A largely nonpolar helical surface, edged with charged and polar groups, poses a double problem: a binder must cover the hydrophobic side chains without burying unpaired charges. Here that surface belongs to protein GrpE from Candidatus Uhrbacteria, and the binder is a 69-residue minibinder. All structures and binding effects are computed rather than measured.

Target sequence: MTDANDEVVSDGTVNDEGAGSAVNGGRPTLEEQNAEYLAGWKRALADYENLQKRNSEARDDDRRRVRINMAQELLPVVDNFDQAIKFAPTEVPDNLKSWFAGIQHIARQFEEVLKSLGVEPIKAVGEAFNPNIHESGGSKFDESKPEHEVIEELIKGWKLGEIVLRPSKVIVNEK

Starting binder: SDLLESLLRLARRLRRVRDDDDDDDGLSDDFIERIRNPIGPFVEEIMERFDDSGDPEARRLIRRIMRLL

Structure prediction before any mutation:
Amino acid sequence: MTDANDEVVSDGTVNDEGAGSAVNGGRPTLEEQNAEYLAGWKRALADYENLQKRNSEARDDDRRRVRINMAQELLPVVDNFDQAIKFAPTEVPDNLKSWFAGIQHIARQFEEVLKSLGVEPIKAVGEAFNPNIHESGGSKFDESKPEHEVIEELIKGWKLGEIVLRPSKVIVNEK
Amino acid sequence: SDLLESLLRLARRLRRVRDDDDDDDGLSDDFIERIRNPIGPFVEEIMERFDDSGDPEARRLIRRIMRLL
């Protein structure tokens, strides 16, 4: 079935040699129209694929932000467990031994959660002070160590890959 | 104590994430459970000690945490 848009056969050139005349200011040939539609189709597919890629990247970024925020909310809990363990009596009374063991067990579980997220402690003592990952909490002078070396860690720092969740609070050697 | 208050704050956050029907937050159920799992056993142990110690503020915080879990 043909929609002879023009039954005009008046010029076996019905726009014909001039039929390719869409390029030359006339009506496009069927072949030229098909090429145009194919190009449009390919462009639409490329646009769709690019949109899907951008959406996937945005979702990955959002998931990363949510994980980072959750890890940062865990840090006060880990700090408080560390404090409870650090300031425990040297000898724990017998009636509290299982409770203290439970504290240590839970502290390890929270640290394993951090590790499972890829969150690692920042290396501090023995490293050169780096303001991107360390925060100075003071200085001391130790003649036996290099200037600007971290000589003491006051509060643990944590990182996720290259992202610093919290810098280590440290004492730096200053001469 | 600061530890119980930190846990309460965390439990509230975990509850909010669980109640959120928007799966775009990027937290899987497995991830949430890894964070939540240590809290229950810890609070239960404190609750056992609480019967002996009688600290009312700790008791109140523990009850609030348990309701959120």

The binder meets the site with two helices and the loop between them. The starting design is the first reference, and each round mutates the current reference and is compared with it.

Round 1 introduces E45A in helix 2, where the glutamate only grazes target S98 and W99. The mutation greatly raises predicted binding and enters the reference. A45 makes a backbone hydrogen bond to target W99, binder I39 replaces L10 against target F110, and binder R49 loses its hydrogen bonds. Removing the carboxylate may let the helix settle against the tryptophan.

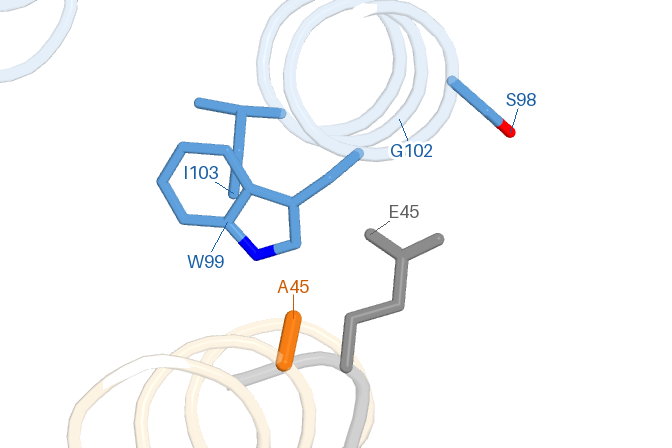
E45A beside target S98, W99, G102 and I103, with the old side chain gray, the new one orange and target residues blue. These views use one predicted model apiece and draw its polar contacts as dashes; some don't hold up in repeat predictions, and the text doesn't count them.

Round 2 applies R49H to a helix 2 arginine resting on target L96 and W99. The calculations indicate that it strongly disfavors complex formation. No reliable pose emerges; histidine may lack the reach to cover these residues.

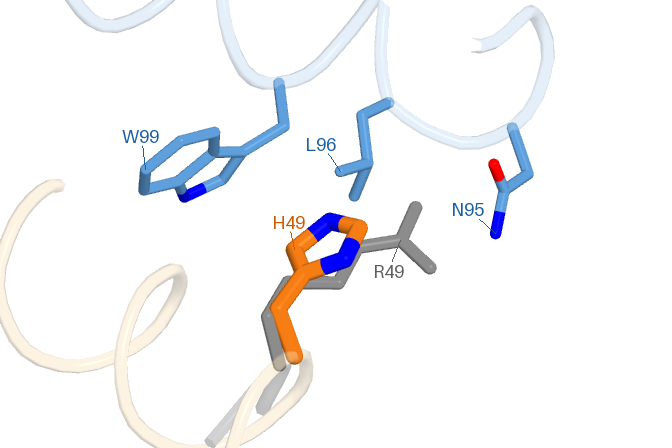
R49H beside target N95, L96 and W99.

Round 3 tests R13E in helix 1, where the arginine contacts target M70. The variant outperforms the reference in the predictions and replaces it. E13 lies against target M70 and E73, while binder L10 gains target E73 and F110, and binder I35 gains target L74. Since two glutamates now meet, improved neighboring packing is a likelier cause than charge pairing.

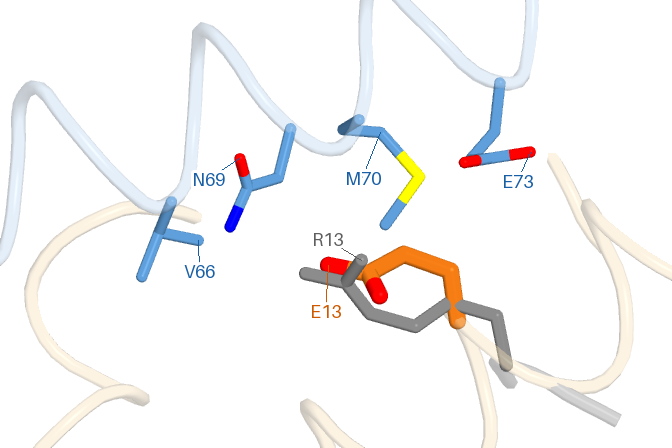
R13E beside target M70 and E73.

Round 4 makes L10W in helix 1, where the leucine sits among target E73, L74, V77 and F110. Set against the reference, its modelled binding is far inferior. The binder cannot be placed with confidence, suggesting that an indole is too bulky here.

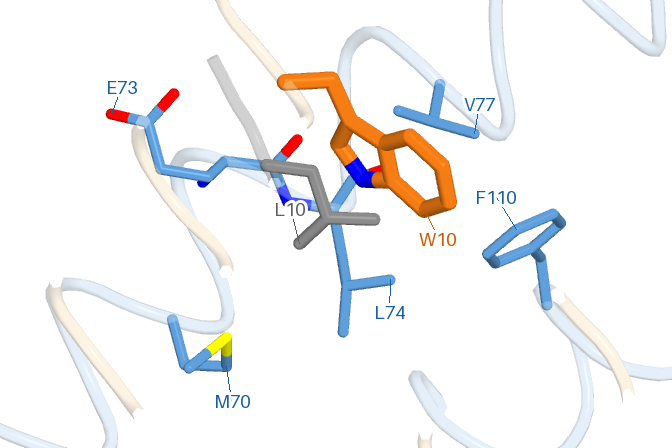
L10W overlaid on the earlier pose, with target E73, L74, V77 and F110.

Round 5 combines E13L, at the contact with target M70 and E73, and F42W, where helix 2 meets target F81, I103 and I106. Following these mutations, the target is expected to be bound far more weakly. L13 keeps its partners, but W42 trades target F81 for W99 and G102, and helix 1 contacts rearrange. The larger ring may displace the binder, although neither mutation is isolated.

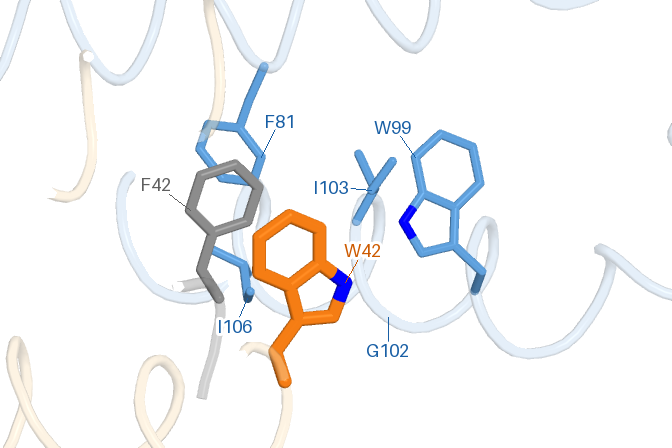
F42W among target F81, W99, G102, I103 and I106.

Round 6 pairs L14E in helix 1 with F50S in helix 2, replacing side chains that touch target M70 and W99, respectively. The variant is dropped, as predicted binding is much worse. It yields no dependable pose, plausibly because both hydrophobic contacts become polar.

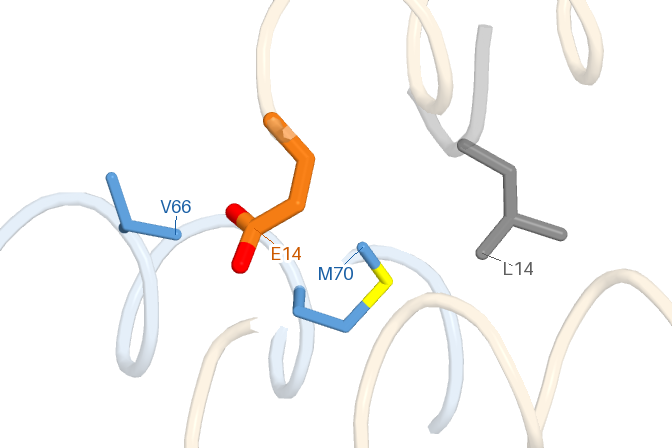
L14E from the double mutant, overlaid on the earlier pose with target V66 and M70.

Round 7 introduces L7K where helix 1 presses against target V77 and F110. Here the mutation sharply lowers computed binding. The pose is unresolved, and the cost of burying a charge against nonpolar side chains is a likely cause.

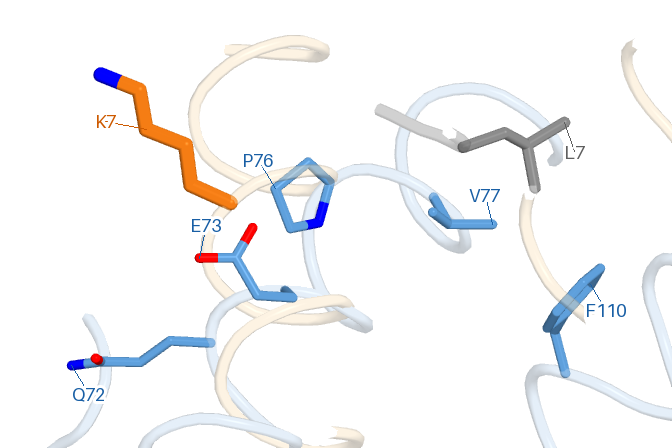
L7K overlaid on the earlier pose, with target E73, P76, V77 and F110.

Round 8 tests L14E alone, removing the leucine beside target M70. By calculation it strongly disfavors the complex, again leaving no reliable pose. L14E thus suffices for a loss like that in round 6, probably because a carboxylate suits methionine poorly. The effect of F50S remains unknown.

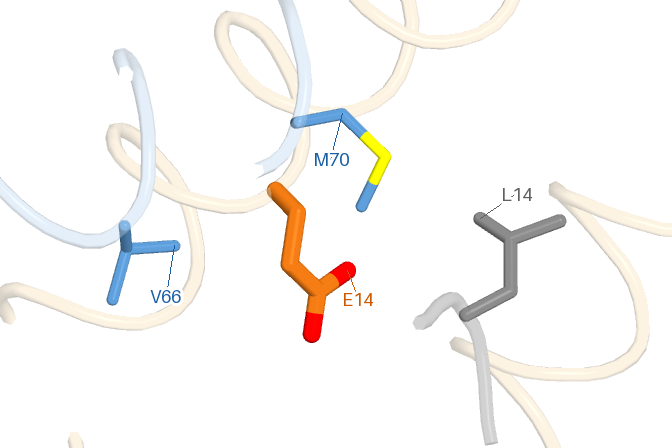
L14E overlaid on the earlier pose, with target V66 and M70.

Round 9 combines D2L, at a helix 1 backbone hydrogen bond to target N80, with R34Y, at a helix 2 contact with target V113. The pair is predicted to underperform the reference by a wide margin. L2 retains the bond, and Y34 adds hydrogen bonds to target Q109 and E112, but the pose shifts and binder L7, L10 and I35 each lose packing. These losses may outweigh the new bonds, though neither mutation can be singled out.

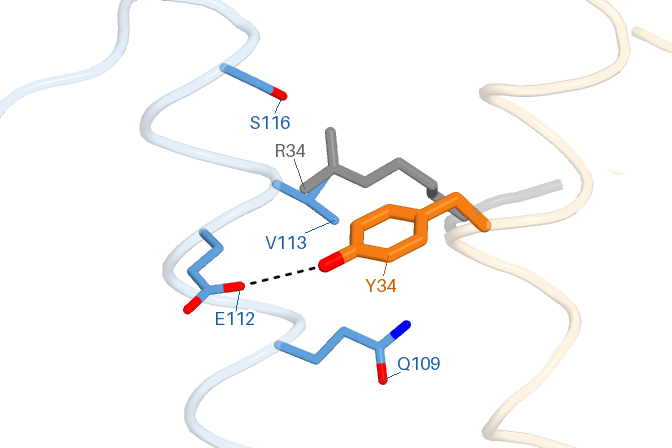
R34Y beside target Q109, E112, V113 and S116.

Round 10 makes D25Q in the loop, which here just brushes target R63. Modelled binding is essentially indistinguishable from that of the reference, which stays. Q25 only skims target R63 and V66, so the position probably contributes little.

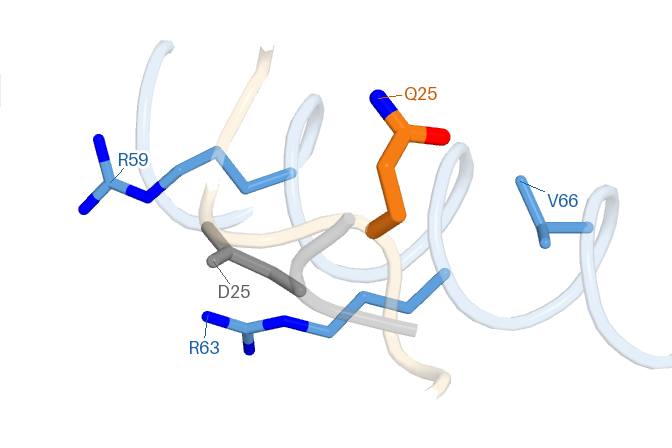
D25Q near target R59, R63 and V66.

Round 11 applies L10Y to the leucine enclosed by target E73, L74, V77 and F110. The target is then expected to be bound far less well. As with tryptophan, no trustworthy pose results, suggesting a space that fits leucine but excludes large aromatic rings.

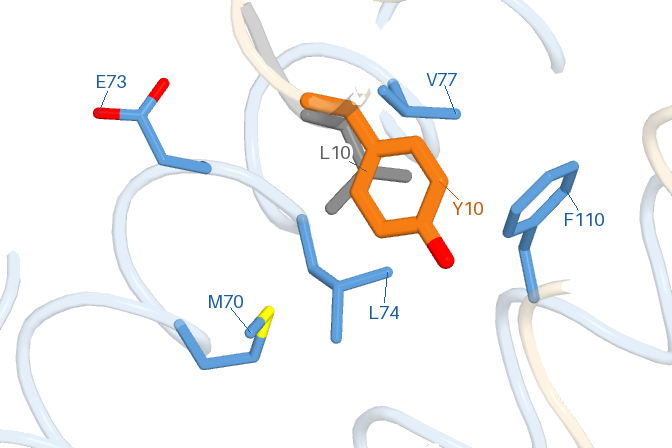
L10Y overlaid on the earlier pose, with target E73, L74, V77 and F110.

Round 12 tests R16L in helix 1, where the arginine scarcely reaches target N69. The variant is discarded for much weaker predicted binding. Its pose is uncertain, and the marginal original contact does not explain the loss.

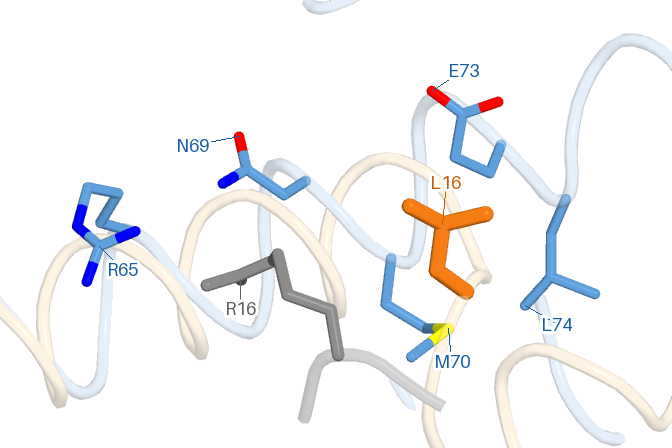
R16L overlaid on the earlier pose, with target R65, N69 and E73.

Round 13 joins L7I, facing target V77 and F110, with L27Y, where the loop covers target V66 and M70. Together they lower computed binding and are not retained. Binder I7 and L10 lose target F110, Y27 moves to target R63, and binder F31 trades target V113 for V66 and M70. Either the branched isoleucine or the larger tyrosine could disturb the fit.

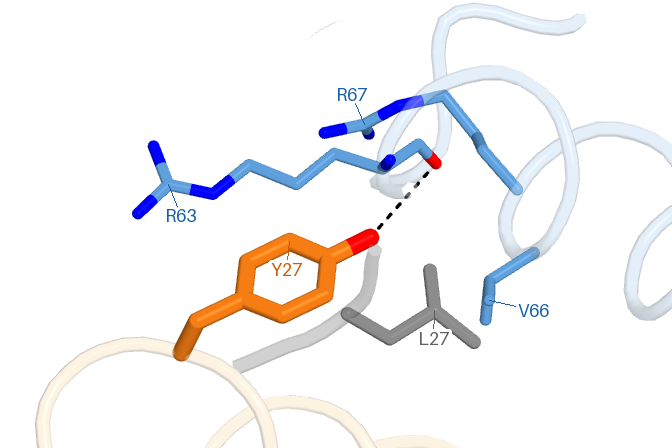
L27Y near target R63, V66 and R67, with the old binder overlaid on the new pose.

Round 14 introduces I35M in helix 2, against target M70, L74 and V113. The calculations show complex formation to be strongly disfavored. No convincing pose remains; flexible methionine may fill this space less well than compact isoleucine.

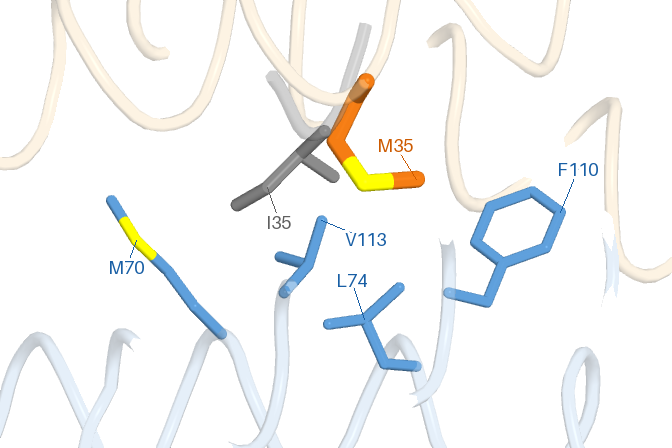
I35M among target M70, L74, F110 and V113.

Round 15 combines D2P, at the backbone bond to target N80, with F31Q, which removes a helix 2 ring from target V113, S116 and L117. The pair outperforms the reference in predicted binding and is carried forward. P2 keeps the bond, while Q31 only grazes target S116 and L117, so contacts do not explain the gain. Proline may stabilize the start of helix 1, but neither mutation is tested alone.

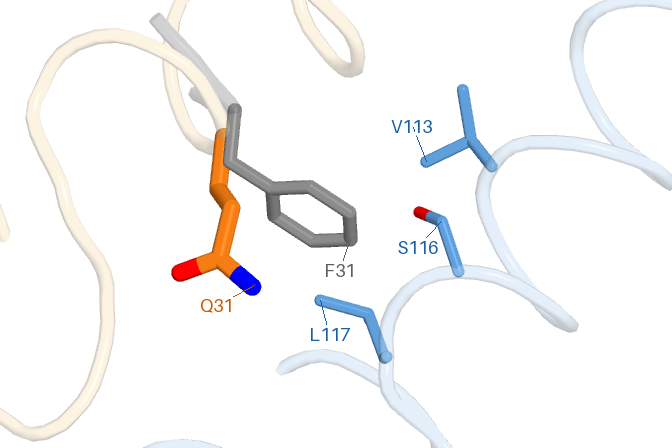
F31Q beside target V113, S116 and L117.

Round 16 pairs L27Y, over target V66 and M70, with Q31N, at the light contact with target S116 and L117. Compared with the reference, modelled binding is far inferior. Y27 keeps the leucine's partners, while N31 has no persistent contact. Asparagine's low helix propensity may contribute, as may the tyrosine shared with round 13.

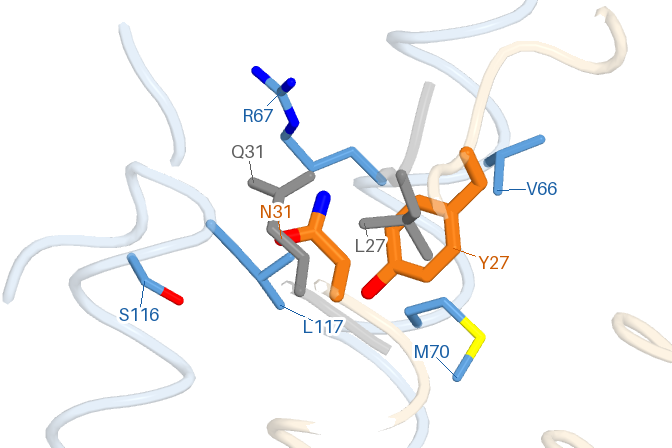
L27Y and Q31N with target V66, M70, S116 and L117.

Round 17 applies G26Y to a loop glycine that hardly contacts target R63 and R67. The target is expected to be bound about equally well, and the reference stands. Y26 lies on target D62, R63 and V66, and binder D23 gains a salt bridge to target R65. Losing glycine's backbone freedom may offset these additions.

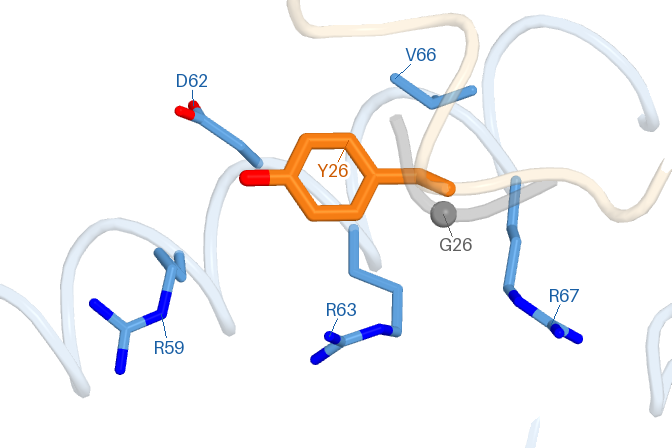
G26Y beside target D62, R63, V66 and R67.

Round 18 makes A45R at the backbone bond to target W99. The variant brings no clear predicted gain or loss and is not adopted. R45 keeps the bond and adds packing against target G102 and I103. Because a long side chain is tolerated, the benefit of E45A probably reflects removal of negative charge rather than bulk.

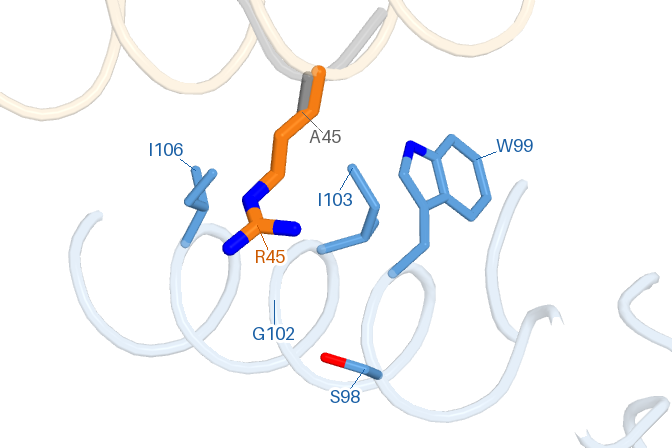
A45R beside target W99, G102 and I103.

The best design is the round 15 variant, which carries D2P, R13E, F31Q and E45A. It has a confidently modelled interface and far better predicted binding than the start.

Final binder: SPLLESLLRLARELRRVRDDDDDDDGLSDDQIERIRNPIGPFVEAIMERFDDSGDPEARRLIRRIMRLL

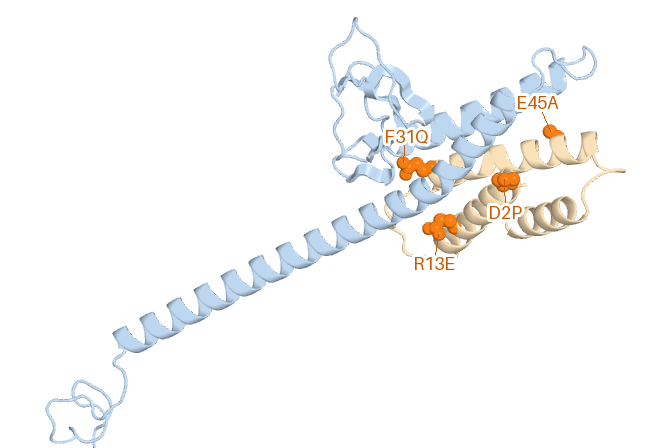
The final complex, with the target pale blue, the binder pale orange and side chains that differ from the start as orange spheres.

The predictions favor an aliphatic core of binder L7, L10, L14 and I35 over target M70, L74, V77, F110 and V113. Around it, they favor retaining L27 on target V66 and M70, F42 on target F81, I103 and I106, the long R49 on target L96 and W99, and R16 despite its slight contact. Alanine or arginine is preferred to glutamate at binder position 45, glutamate to arginine at 13, and P2 with Q31 to the original pair. Extra loop contacts bring no evident benefit. The changes to avoid are charges, large rings and even modest alterations of shape within the aliphatic core.